# Shaping a nanobody against a bacterial Aha1-like protein

The target is a bacterial Activator of Hsp90 ATPase homologue 1/2-like C-terminal domain-containing protein.

Target sequence: MKISVEATILAPIEKVWRAYTTAEDIKQWNAASDDWHTTTAKVDLRVGGSFSSRMEAKNGSMGFDFAGTYTKIVENQLIEYSLGDRNVEVEFSKASEDSVTVRVTFDAESHYPIEQQQQGWQSILNNFKTFVETQ

Starting nanobody, numbered sequentially along the chain: ELQLVESGGGLVQAGGSLTVSCAASGFIFSDYPMGWSRQAPGKERELVAGIDTDGIGNYADTVKGRFTISRDNAKNTLYLQMNSLKPEDTAMYYCARIDPTFGLSPDNFYWGQGTQVTVSG

A model of the two together, with the target as the first chain:
């Protein structure tokens, strides 16, 4: 079962793509709540390349790596990657010269409520939108 | 069916010790990082300890040196040993399975129902 979230970002496509694929930018937007921060990020943007982000609780209690492997890349249009057995698709659709709709479609995890998963992914995408629009 | 069931909570005197546990089922326990959080009445939920798949534990400053997180992969059980307990440790303690996805936070953690720990003192 697949879930999709989306946002329309008021910025040119090249700016949106760069922010999504640049490790230094990913560190800024890739946090779902105030309790967590991303301390490092790495991106090898090619098919078969990997990405990783170190996510840590601000109080020091937890840390884990969020990592995956790129499986398809079409510059300014499409990114696909795997997270273990789960697949994610990120579509970039130019709505105008200064706006892009980004749609993220992912394989649902079977044990979590669908609404919880959708809300979490949507929250991160909203953080991304805010980041891009304030740069 | 994925289940996390906490147990071992209760009433204990300040300075005492207590171990809470979390029985896990419905998934491959050894493949997931796990954690404990707590929530006292009128307060925000606090992440107190986490343990990776290799058994390396991490602790919030508020419990470091007093609490020990551990896991028994053969029994699918997570533990939190709590020593030198203080009244401010009184809270509902929740077990969590951590399943990070791209761009997601603890909202995608799977949480148990909790076990109450009350420290009188």

All structures and effects on binding are computed predictions, not measurements.

## CDR3

What does L104→I/Y110→H do in the binder's CDR3?

Result: Predicted affinity is about the same, and the starting design remains the incumbent. L104 only grazes target A32, M55 and I124, and isoleucine finds no lasting partner. H110 still rests against target Y112, though without the backbone hydrogen bond, so either ring seems able to supply the packing.

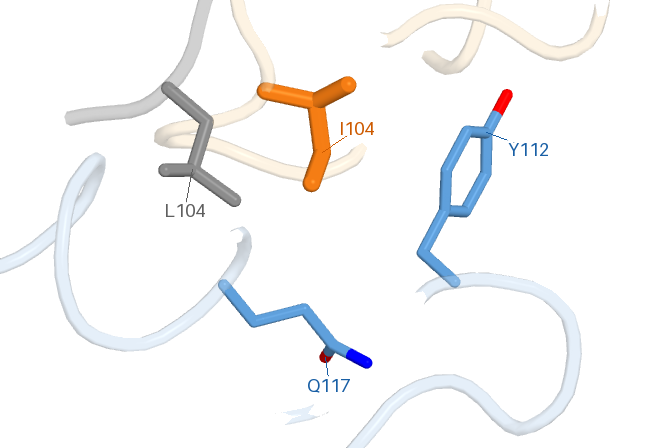
L104→I near target Y112 and Q117, with the old binder overlaid on the new pose, the old side chain gray, the new one orange and target residues blue. Dashes in these pictures mark polar contacts in a single prediction; the text counts only contacts that most of the models share.

How does D99→R/F102→M fare?

Result: The modelled interface deteriorates. Binder D99 forms a salt bridge with target R86, while F102 brushes target W121. Arginine would put a positive charge beside R86, a plausible penalty, but the mutant cannot be placed reliably and neither change is tested alone.

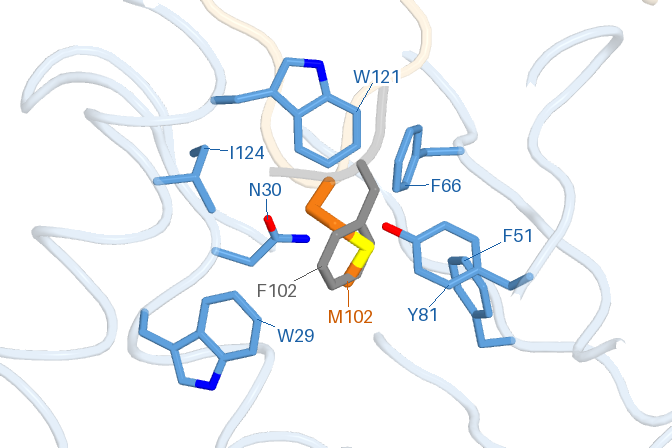
F102→M, with target residues including W29, F66 and W121.

What about G103→Y/L104→T?

Result: Predicted binding is essentially unchanged, so the incumbent stays. Where glycine has no stable contact, Y103 hydrogen-bonds to target N30 and lies against N30, M55, F64 and F66. T104 settles on target I124, which leucine only skims. The added contacts do not explain the flat outcome.

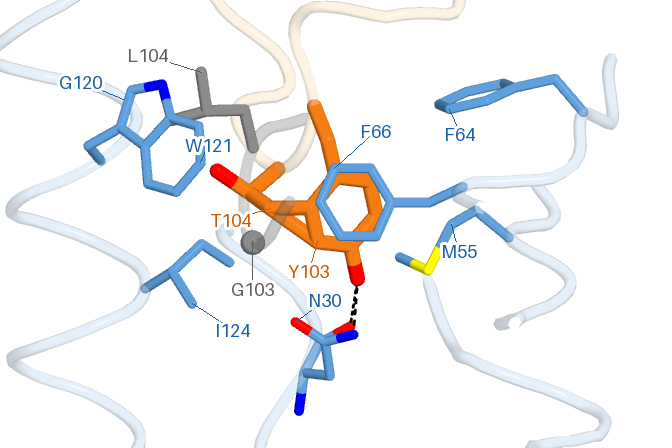
G103→Y/L104→T, with target N30, M55, F64, F66 and I124.

## CDR2 and CDR3

What happens with Y59→H/F102→V?

Result: Predicted affinity increases, and this mutant becomes the incumbent. In CDR2, binder Y59 sits loosely by the target's N59–S61 loop, whereas H59 makes a backbone-to-backbone hydrogen bond with target G60. V102 trades a glancing contact with target W121 for packing against Y112 and Q117. Binder D61 also gains a backbone bond to target N59, and binder T101 adds contacts with target F66 and W121. The smaller valine may let CDR3 seat better, though either change could be responsible.

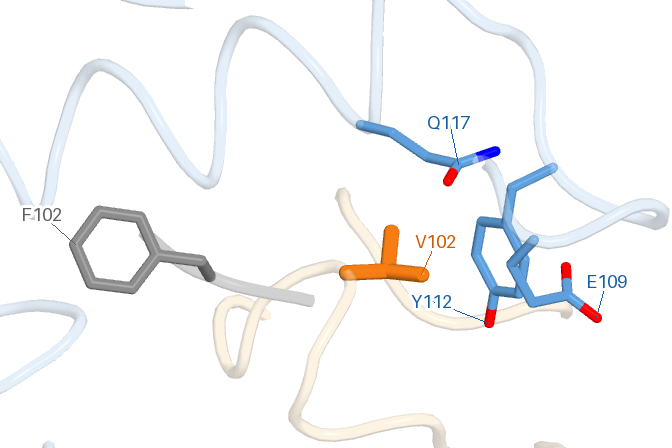
F102→V near target E109, Y112 and Q117, with the old binder overlaid on the new pose.

How does the binder take H59→W?

Result: This change is predicted to weaken binding. The backbone bond to target G60 disappears, leaving tryptophan only lightly against the loop. Its larger ring may shift the binder's main chain out of position.

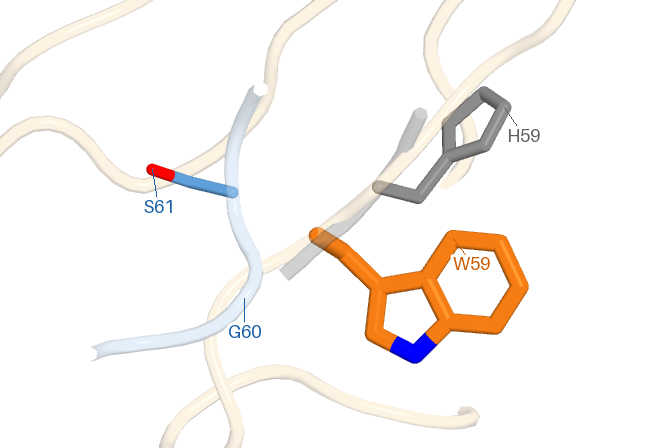
H59→W beside target G60 and S61.

What follows from F109→I, late in CDR3?

Result: The mutant is less likely to bind, by the model. Binder F109 lies against target M62, while isoleucine merely brushes target Y112 and Q116. Binder P33 and T101 also lose their packing with target F64 and F66, respectively. A broad aromatic ring probably reaches the methionine better than a short, branched chain.

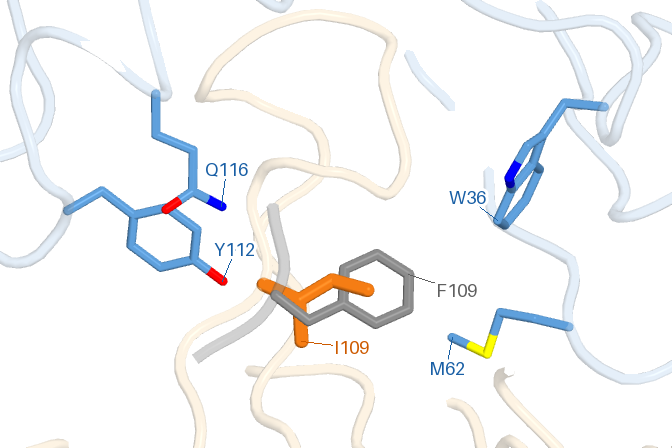
F109→I, with target W36, M62, Y112 and Q116.

## Across the three CDRs

What does G35→Y/V102→I bring?

Result: Predicted affinity decreases. In the incumbent, G35 of CDR1 is just in reach of target M62, and V102 fits against target Y112 and Q117. Both changes add bulk, so crowding is possible, but there is no dependable pose to confirm it.

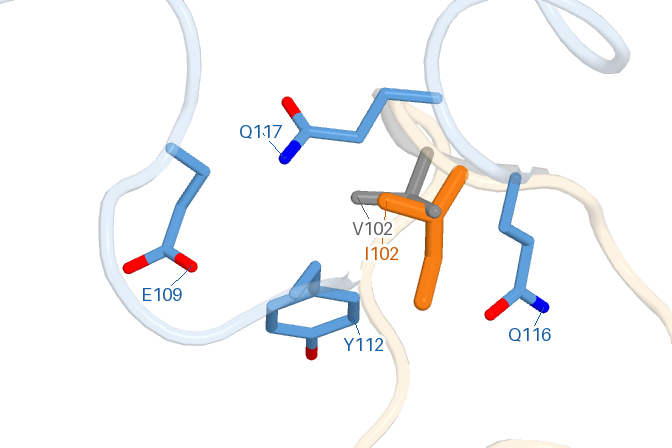
V102→I, with target E109, Y112, Q116 and Q117.

And I98→W/V102→F?

Result: The modelled interface deteriorates. Binder I98 touches both M62 and F64 on the target, whereas tryptophan keeps only F64. F102 leaves target Y112 and Q117 for W121, and binder T101 loses target F66. The large rings may fit this stretch less well than the compact aliphatic side chains they replace.

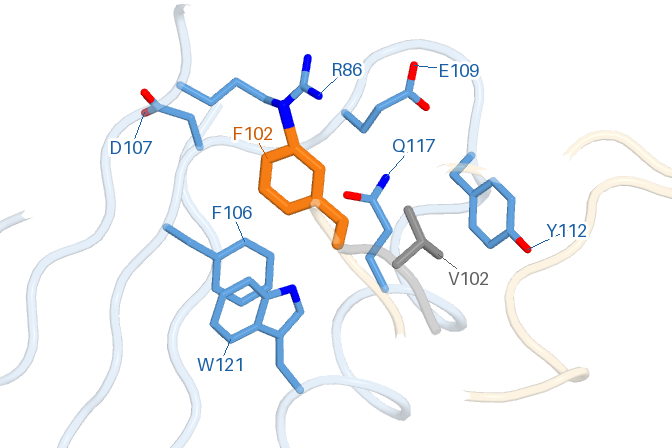
V102→F, with target residues including Y112, Q117 and W121.

How does N58→V/T101→D compare?

Result: By the model, binding becomes less likely. Binder N58 rests on target M62. T101 packs against target F66 and L83, hydrogen-bonds to R86 and makes a backbone bond with W121. Threonine offers this mixed site both a methyl and a hydroxyl, whereas aspartate's charge may be costly to bury, even near R86. The mutant's pose is too uncertain to check this.

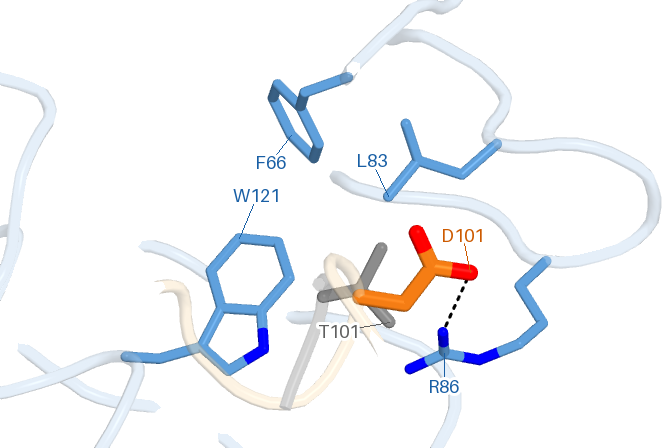
T101→D among target F66, L83, R86 and W121.

What is the effect of G35→D/D99→S on the binder?

Result: Predicted affinity decreases sharply. Serine cannot keep D99's salt bridge to target R86, and the new aspartate would bring charge near the nonpolar target M62. Either could outweigh any relief of repulsion from target E109, but no trustworthy pose emerges.

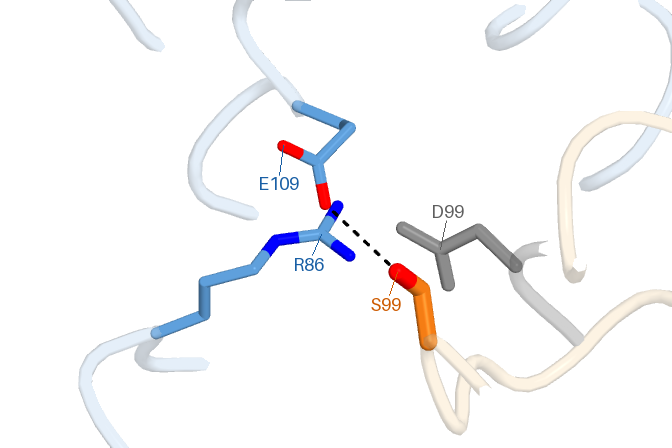
D99→S, with target R86 and E109.

## The later part of CDR3, with CDR2

What does P106→S do?

Result: The modelled interface improves, and this mutant takes over as incumbent. Proline has no persistent contact in the previous incumbent, while serine hydrogen-bonds to target D35 and W36. Binder F109 gains packing with W36 too, although binder L104 and N108 lose backbone bonds. Serine's ability to donate hydrogen bonds, which proline lacks, may explain the gain.

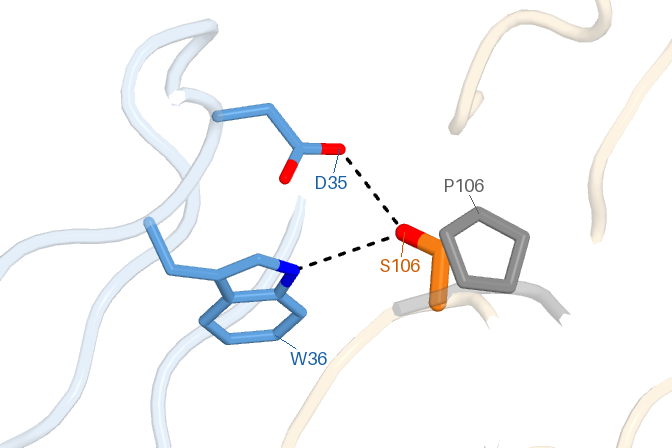
P106→S beside target D35 and W36.

Where does H59→Y/N108→Y lead?

Result: The pair is predicted to weaken binding. Binder Y59 makes the backbone bond to target G60, which H59 lacks in this incumbent, so that bond does not require histidine. Y108 gives up asparagine's light contacts with target Y112, Q116 and G120. Binder D61 also loses its bond to target N59, and F109 leaves target M62. These losses may outweigh the gain.

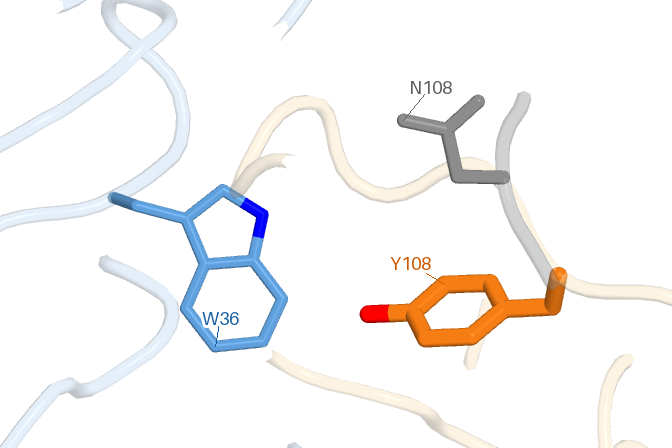
N108→Y, with target W36 and the old binder overlaid on the new pose.

## CDR3 against target Y112 and the adjoining helix

What comes of R97→Q/G103→P?

Result: Predicted affinity increases, and both changes pass into the new incumbent. Binder R97 lies against target H111 and Y112. Glutamine keeps its backbone bond to Y112 and replaces the packing with a further hydrogen bond. P103 nestles against the target helix at G120, W121 and I124, which glycine hardly reaches. Proline may both fill this nonpolar patch and stiffen the loop, though the gain belongs to the pair.

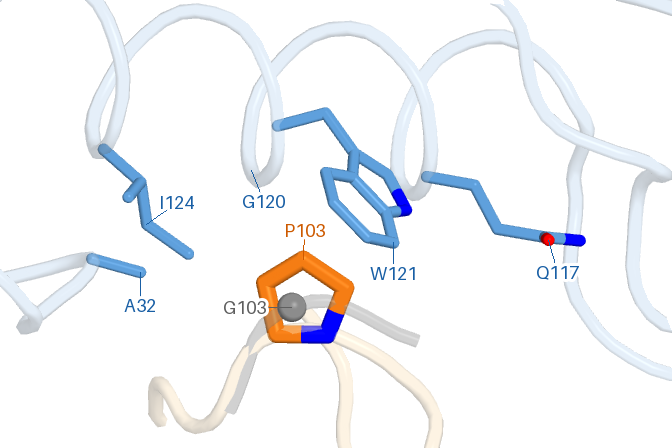
G103→P, with target residues including G120, W121 and I124.

How does P103→F perform?

Result: The mutant is far less likely to bind, by the model. Phenylalanine loses proline's helix packing and only skims target Q116 and G120, while binder L104 comes off target W36. Since tyrosine is tolerated in place of glycine in an earlier mutant, the cost probably reflects losing proline's fit more than ring size alone.

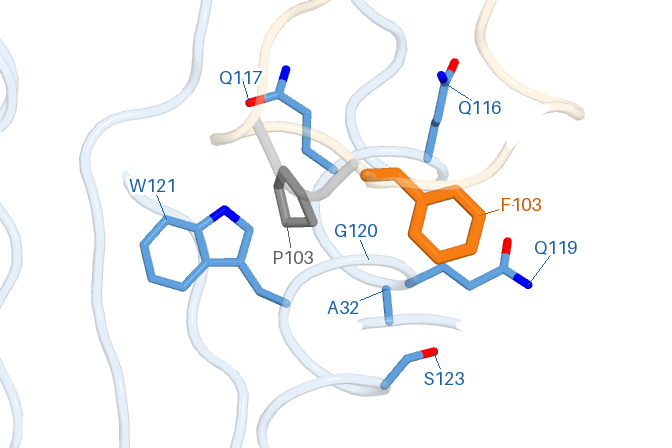
P103→F, with target residues including Q116, G120 and W121.

What about Q97→I?

Result: Predicted affinity decreases, and the incumbent stands. Isoleucine retains the backbone bond to target Y112, but its side chain cannot hydrogen-bond. Binder P33, L47 and A60 also lose packing with target F64, M62 and S61, respectively, although other contacts form. Glutamine's polar tip appears to matter.

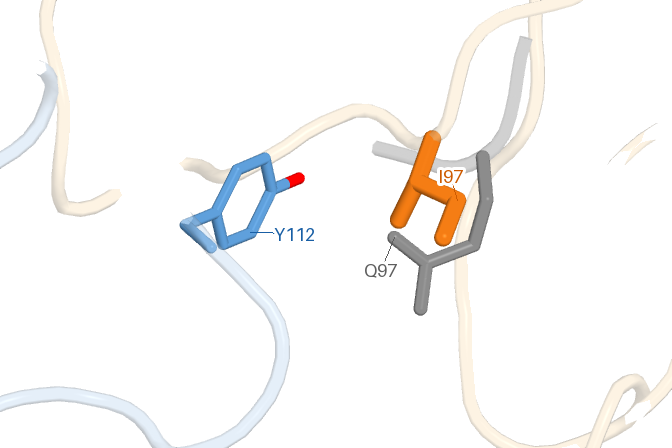
Q97→I beside target Y112.

## The whole interface

The best design carries Y59→H/R97→Q/F102→V/G103→P/P106→S. Its predicted binding is far stronger than the starting design's, and its interface is modelled with moderate confidence.

Final sequence: ELQLVESGGGLVQAGGSLTVSCAASGFIFSDYPMGWSRQAPGKERELVAGIDTDGIGNHADTVKGRFTISRDNAKNTLYLQMNSLKPEDTAMYYCAQIDPTVPLSSDNFYWGQGTQVTVSG

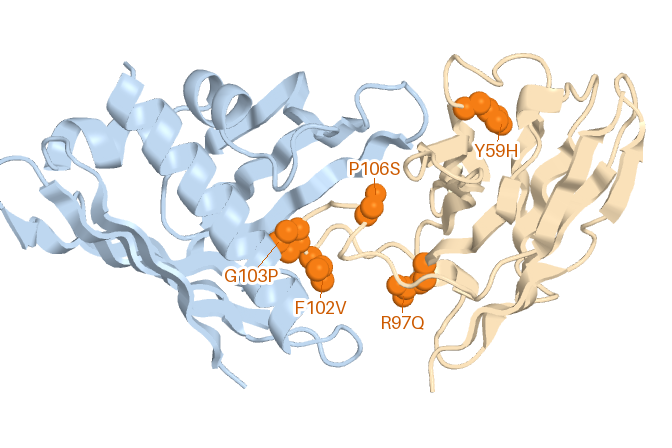
The final complex, with the target pale blue, the binder pale orange and side chains that differ from the start as orange spheres.

The predictions favor a binder whose CDR3 covers the target's nonpolar surface closely. Binder I98, P100, L104 and F109 share target W36, M55, M62 and F64, helped by binder P33 and L47. Proline is preferred at binder position 103 against the helix, and an aromatic ring at 109, while compact valine serves at 102.

They also favor modest polar side chains on the binder: glutamine at 97 for target Y112, threonine at 101 by target L83 and R86, and serine at 106, although its hydrogen bonds do not persist in the final model. Binder L47, G50 and D61 hold the target's N59–S61 loop through backbone bonds. Aspartate remains the safer choice at binder position 99, even though its final contacts include target Y112 and no longer the salt bridge.

On the evidence of single changes, the predictions disfavor binder W59, I97, I109 and especially F103. Bulk or charge at 35, tryptophan at 98, aspartate at 101 and tyrosine at 108 also look unfavorable, but each is seen only alongside another change.